Target acetyltransferase, from the Terrabacteria group (possibly a single domain): MTEKEKMLSGQLYSSMDKELFRERNYAKKLCYEFNKTNPLRYSRRNKILQKLFRTNKSCHIEPQFYCDYGYNIIFGENFYANHGCIVLDVNTVKIGDNVLLGPCVQICTASHPLDSDKRNTGLEYGLPIEIGNNVWIGAGAVILAGVKIGNNSIIGAGSIVAKDIPSNVLALGNPCRIVRELK

Starting minibinder, 66 residues: GSSSRSEEADKRLQRMLEEAIQLFREIMQRAKKNGDDDDEELARMLAKFRQLMTEPEAEMAAIYAS

In silico complex, binder last:
């Protein structure tokens, strides 16, 4: 298996792999170009994002935005992200339709081994994140590796989402907990 | 009862989000059709979208305070 195949399968992989290093640097270059582009240049900014995400779909993202690869971020229609969002997409981040990200939302598929000997070898892993349709994620929330958020749910500002969130709930806190069903 | 009050607040929040999302859908349709940089009407629509989002944010703050 290539290191990229290991990465995408959630196995331990070396981030020092030449292909992965080159792809991260390419994404960094595109994020830099996006973030320094005049924010009123909507068409140009959208074209940079389409190149970063390797898609013909449009979205609206406020600067500053950062991600690891770009091509692991898959989104539906009407995706909005406010200022300061970070998506660490060493594994897939699947985003449905009508998703709104508040400012400074962090979506982190990346993790490291708890064992310091393994961690010190430079090995990493990532687990996919899924966000359903019609989800609003409040300002400053952090979505951790492997989390699935169901359709129509609302994540409160500042929440640390470490476990799956079912559909149709209001959830918030650190750790994020279900407050109640939305009807 | 308390569940009825919470239900009404949740329905308000959902309606506010639906209104904002509907405007954002129109923004995305304009961006696809027009395709021009420096679109002042698109900028105005985005500012309105941001304004509409202040109400759901305020409802979220009220939920934290309760």
């Amino acid at each position: 298996m290539t290191e990229k195949e290991k990465m995408l399968s959630g196995q331990l992989y070396s981030s020092m792999d030449k292909e992965l290093f080159r792809e991260r640097n390419y994404a960094k270059k595109l994020c830099y170009e996006f973030n320094k582009t005049n924010p009123l240049r909507y068409s140009r900014r959208n074209k940079i994002l389409q190149k970063l995400f390797r898609t013909n779909k449009s979205c609206h993202i406020e600067p500053q935005f950062y991600c690891d690869y770009g091509y692991n971020i898959i989104f539906g229609e009407n995706f909005y992200a406010n200022h300061g969002c970070i998506v660490l997409d060493v594994n897939t981040v699947k985003i449905g339709d009508n998703v709104l990200l508040g400012p400074c939302v962090q979506i982190c598929t990346a993790s490291h081994p708890l064992d310091s000997d393994k961690r010190n070898t430079g090995l990493e892993y990532g687990l996919p994140i899924e966000i359903g349709n019609n989800v609003w994620i409040g300002a400053g929330a952090v979505i951790l590796a492997g989390v699935k958020i169901g359709n129509n749910s609302i994540i409160g500002a500042g929440s640390i989402v470490a476990k799956d969130i079912p559909s149709n709930v209001l959830a918030l806190g650190n750790p994020c907990r279900i407050v109640r069903e939305l009807k | 009862g308390s569940s009825s009050r919470s239900e009404e607040a949740d329905k308000r929040l959902q309606r506010m989000l639906e209104e904002a999302i509907q405007l954002f859908r129109e923004i995305m349709q304009r961006a696809k059709k027009n395709g021009d940089d420096d679109d002042e009407e698109l900028a105005r629509m985005l500012a309105k979208f941001r304004q509409l989002m202040t109400e759901p944010e305020a409802e979220m703050a009220a939920i934290y305070a309760s």

The binder lays two helices across a site made largely of target loops. The target's Tyr80, Leu100 and Trp136 form an aromatic and aliphatic middle. At one end, the loop joining the binder's helices meets target Leu40 to Arg44; at the other, the binder's termini lie near target Ala157, Leu172 and Arg180. All structures here are predicted, and every binding outcome is computed from them rather than measured. Each design mutates the best design so far, initially the starting binder.

## Design 1: positions 25, 37 and 38

Arg25Ser, Asp37Met and Asp38Glu leave predicted binding about the same. In the binder's loop, Met37 gives up a salt bridge to target Arg41 and hydrogen bonds to the target backbone at Tyr42 to Arg44, while Glu38 hydrogen-bonds to target Asn38. Ser25, in helix 1, only grazes target Asn78. The lost interactions appear dispensable or compensated, and the mutations are not kept.

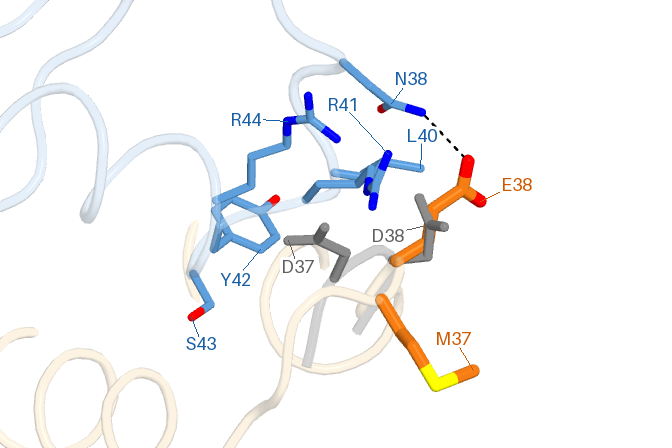
Asp37Met and Asp38Glu, with old side chains gray and new ones orange, beside target Asn38 and Leu40 to Arg44 in blue. In every panel, a dashed line is a polar contact in that particular model; the text follows the consensus of the predictions, so the two can differ.

## Design 2: positions 24, 36 and 37

With Phe24Trp, Asp36Ser and Asp37Leu, the modelled interface deteriorates sharply. Phe24 of helix 1 rests against target His60, Asn78, Phe79 and Tyr80; tryptophan gains a hydrogen bond to the Asn78 backbone but loses Phe79. Neither new loop residue holds a target contact. Since design 1 tolerates losing Asp37, the bulkier ring is a plausible cause, though it is not tested alone.

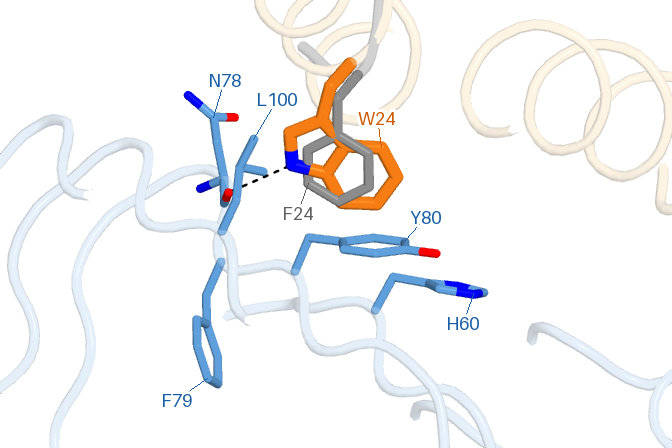
Phe24Trp beside target His60, Asn78, Phe79 and Tyr80.

## Design 3: position 49

Phe49Ile alone makes a far poorer predicted binder. From helix 2, the phenyl ring reaches target Tyr80 and Leu100, whereas isoleucine only brushes Tyr80. Elsewhere, binder Lys32 loses its salt bridge to target Glu77, and binder Glu57 leaves target Trp136. Hydrophobicity seems insufficient here without the ring's reach and flat shape.

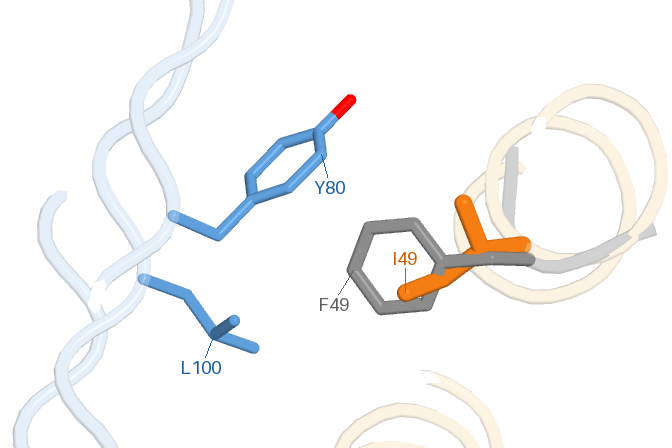
Phe49Ile with target Tyr80 and Leu100.

## Design 4: position 21

Ile21Met leaves predicted affinity essentially unchanged. Both side chains lie against target Asn98 and Leu100 from helix 1, suggesting that a flexible nonpolar chain can stand in for a branched one. The starting binder remains the best design so far.

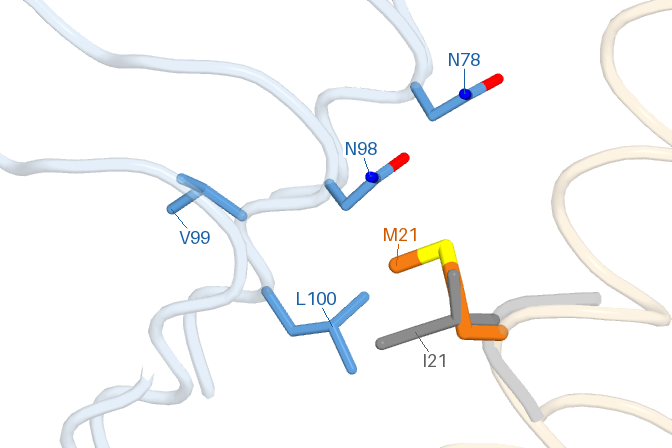
Ile21Met near target Asn98 and Leu100.

## Design 5: positions 10, 28 and 37

Predicted binding is much weaker with Asp10Lys, Met28Ile and Asp37Gln. Originally, Asp10 of helix 1 pairs with target Arg180, binder Met28 contacts target Ser58 and Cys59, and binder Asp37 pairs with target Arg41. Lysine could be repelled by Arg180, but the mutant cannot be placed reliably on the target, so the cause remains open.

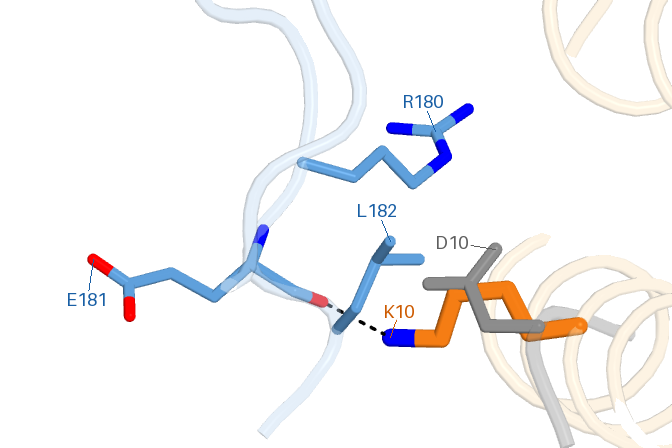
Asp10Lys beside target Arg180, Glu181 and Leu182.

## Design 6: positions 25, 49 and 60

Arg25Gln, Phe49Trp and Met60Phe lower predicted affinity greatly. Two helix 2 side chains grow: residue 49, which faces target Tyr80 and Leu100 in the starting binder, and residue 60, which faces target Trp136 and Gly156. Crowding is conceivable, but no dependable binding arrangement emerges to show it.

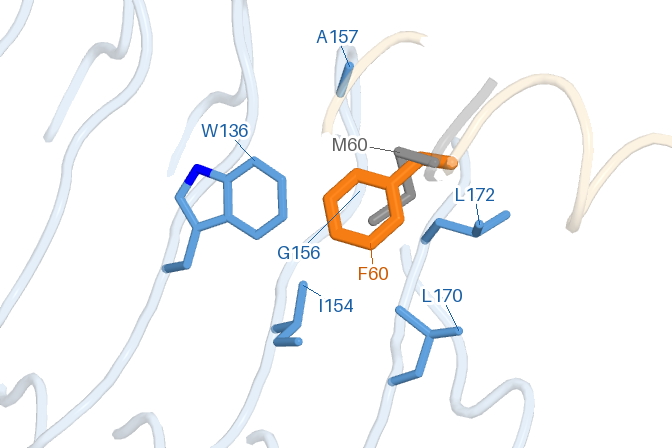
Met60Phe among target Trp136, Ile154, Gly156 and Leu170.

## Design 7: positions 13, 14 and 17

Combining Leu13Ile, Gln14Asn and Leu17Tyr in helix 1 gives a much poorer predicted binder. Both leucines originally contact target Ile154, and neither replacement does. Ile13 meets target Trp136, while Tyr17 lies against target Leu100, Asn134 and Trp136 and hydrogen-bonds to the target's Asn98 backbone. Residue 14 stays peripheral. The new contacts may not repay the disturbed aliphatic packing.

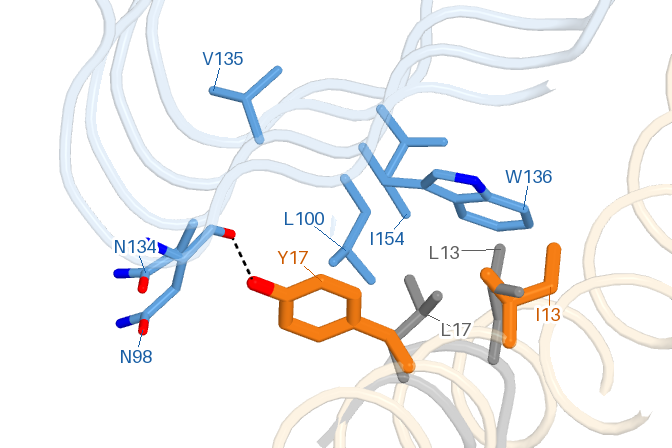
Leu17Tyr and Leu13Ile with target Asn98, Leu100, Trp136 and Ile154.

## Design 8: position 7

Glu7Arg has little effect on predicted binding and is not retained. The helix 1 glutamate only skims target Lys183, and arginine finds no lasting partner, as befits a position at the rim of the interface.

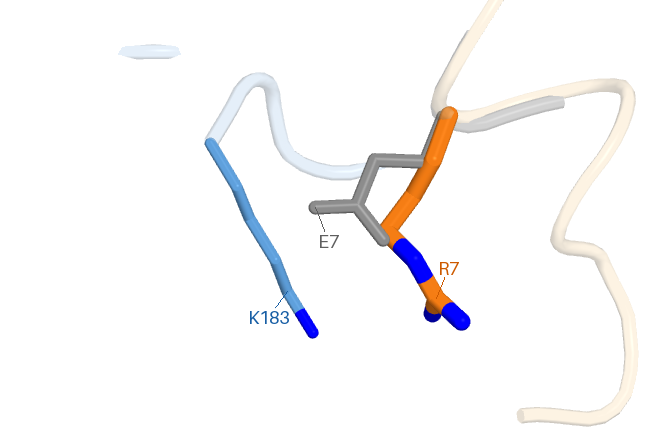
Glu7Arg near target Lys183.

## Design 9: positions 39, 46 and 50

The modelled interface deteriorates with Asp39Glu, Leu46Asp and Arg50Ala. In helix 2, Leu46 contacts target Tyr42 and His60, and Arg50 forms a salt bridge with target Glu62. The mutations remove these interactions and put a negative charge near Glu62. Lost packing and repulsion probably outweigh the new salt bridge from Glu39, in the binder's loop, to target Arg41.

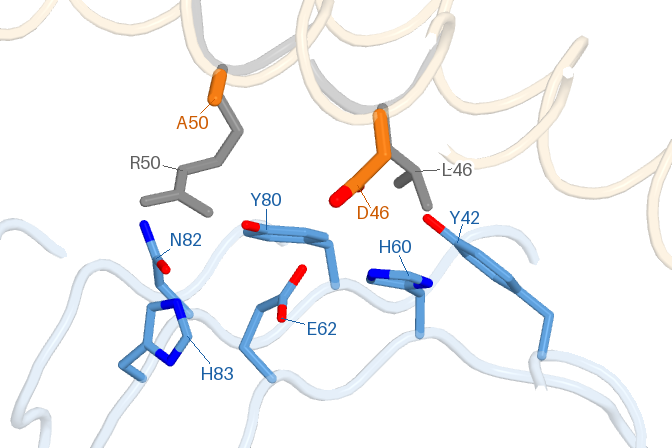
Leu46Asp and Arg50Ala facing target Tyr42, His60 and Glu62.

## Design 10: position 25

Predicted affinity holds steady with Arg25Lys. Lysine preserves the long, positively charged side chain and its contact with target Asn78. The starting binder is still the best design so far.

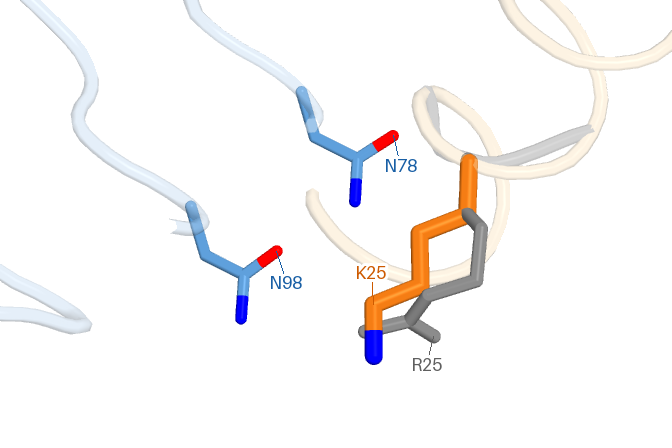
Arg25Lys beside target Asn78 and Asn98.

## Design 11: position 64

Tyr64Gln makes predicted binding stronger and is carried forward. At the end of helix 2, glutamine keeps tyrosine's contacts with target Gly156, Ala157 and Leu172, including the hydrogen bond to the Ala157 backbone. Farther away, binder Arg50 gains a hydrogen bond to target His83. A slimmer amide may suit this stretch of backbone, but the unchanged local contacts do not explain the gain.

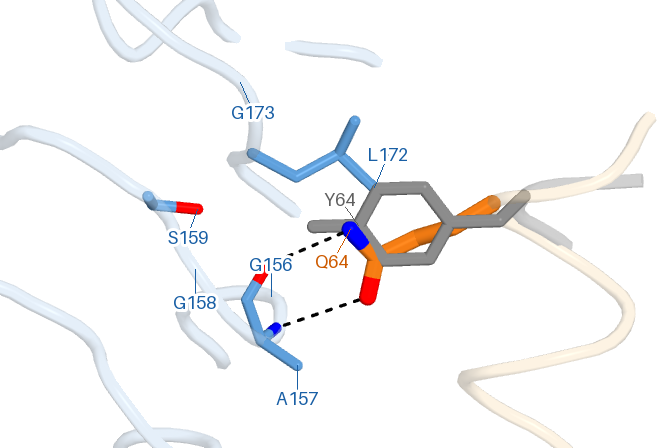
Tyr64Gln with target Gly156, Ala157 and Leu172.

## Design 12: position 21

Ile21Met, now alongside Gln64, again gives a comparable predicted binder. As in design 4, methionine reproduces isoleucine's contacts with target Asn98 and Leu100, and isoleucine stays.

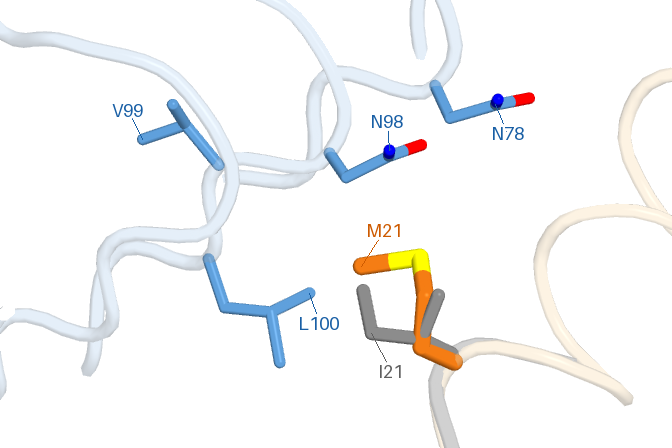
Ile21Met beside target Asn98, Val99 and Leu100.

## Design 13: positions 11, 14 and 49

Predicted affinity is far lower with Lys11Asp, Gln14Tyr and Phe49Val. The model gives no trustworthy placement from which to read new contacts. Beforehand, binder Lys11 has no stable partner and binder Gln14 scarcely reaches target Leu182 and Lys183. Loss of the Phe49 ring is the likeliest cause by analogy with design 3, although the helix 1 mutations may contribute.

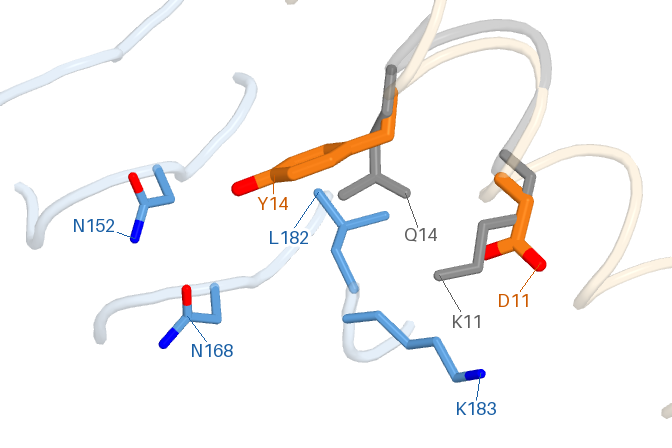
Gln14Tyr and Lys11Asp near target Leu182 and Lys183.

## Design 14: positions 36, 42 and 56

With Asp36Ala, Leu42Tyr and Pro56Leu, the modelled interface improves, and all three join Gln64 in the best design so far. Ala36 gives the binder's loop a new contact with target Tyr42, which the binder's own residue 42 continues to touch as tyrosine. Leu56, like proline, lies against target Trp136, but should fit helix 2 better because it restores a backbone hydrogen-bond donor.

Neighbouring binder Glu57 gains a hydrogen bond to the backbone of target Ala139, and binder Gln14 settles against target Leu182, although binder Ile63 leaves target Leu170, among other losses. Better nonpolar coverage and a more regular helix could both help, but no mutation can be credited individually.

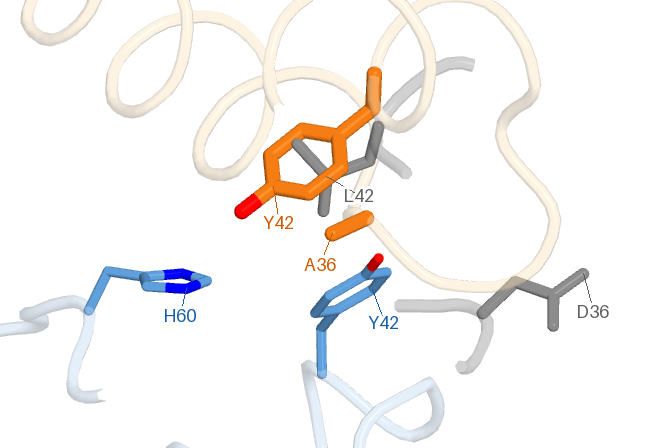
Leu42Tyr and Asp36Ala with target Tyr42 and His60.

## Design 15: positions 10, 21 and 52

Asp10Ile, Ile21Met and Leu52Met leave the modelled interface about as good as before and are not adopted. Ile10 gives up the salt bridge to target Arg180 but still lies against that residue and reaches target Leu170, so packing may replace charge pairing. Met21 keeps target Leu100 and trades target Asn98 for Asn134. Residue 52, in helix 2, stays clear of the target.

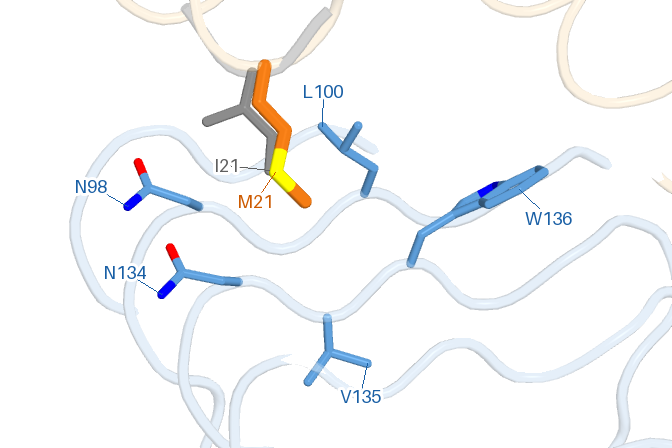
Ile21Met near target Asn98, Leu100 and Asn134.

## Design 16: position 18

Glu18Gln makes no appreciable difference to predicted affinity and is set aside. Neither side chain engages the target from this helix 1 position, so removing the charge probably disturbs little.

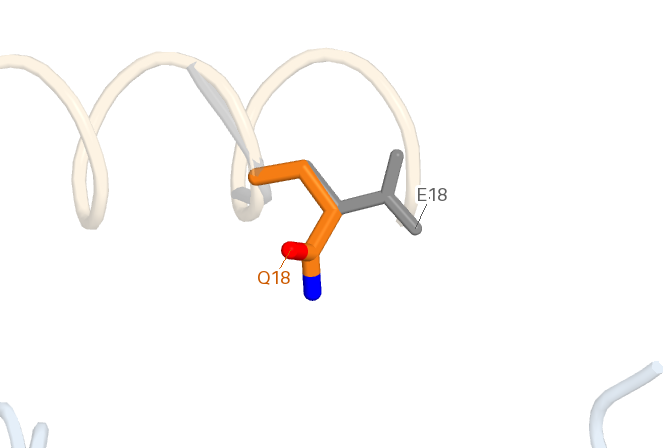
Glu18Gln, with no target residue close enough to draw.

## Design 17: position 50

Predicted binding is about equally strong with Arg50Lys, and arginine is retained. Lysine keeps the salt bridge to target Glu62 but loses the hydrogen bonds that arginine now makes to target Tyr80, Asn82 and His83. Positive charge appears to matter more than those bonds, consistent with design 9.

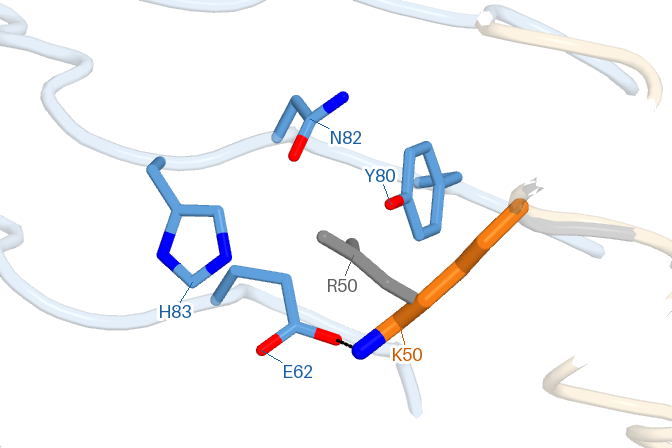
Arg50Lys facing target Glu62, Tyr80, Asn82 and His83.

## What the predictions favor

The best design overall is design 14, which carries Asp36Ala, Leu42Tyr, Pro56Leu and Tyr64Gln and is a far better predicted binder than the starting sequence.

Final binder: GSSSRSEEADKRLQRMLEEAIQLFREIMQRAKKNGADDDEEYARMLAKFRQLMTELEAEMAAIQAS

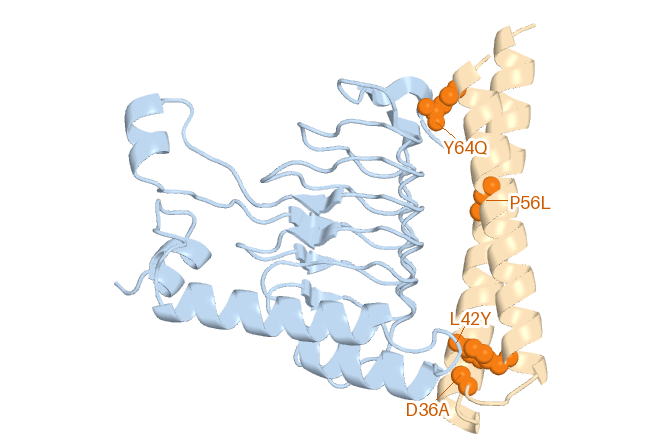
The final complex, with the target pale blue, the binder pale orange and the side chains that differ from the start as orange spheres.

The predictions favor a nonpolar binder face of the right shape over target Tyr80, Leu100, Trp136 and Ile154. Phenylalanine at binder position 49 has the clearest support. Combined mutations also point, less directly, to phenylalanine at 24 and leucines at 13, 17 and 46. Position 21 accepts isoleucine or methionine, and position 50 arginine or lysine opposite target Glu62.

Around this core, the predictions favor glutamine over tyrosine at binder position 64 and, as a set, binder Ala36 and Tyr42 against target Tyr42 with binder Leu56 on target Trp136. Binder positions 7, 18 and 25 tolerate change, and the salt bridges from 10 and 37 can be given up in some combinations. The changes to avoid are replacing the binder's Phe49 and, more tentatively, enlarging its residues 17, 24 or 60, or placing like charges beside target Glu62 or Arg180.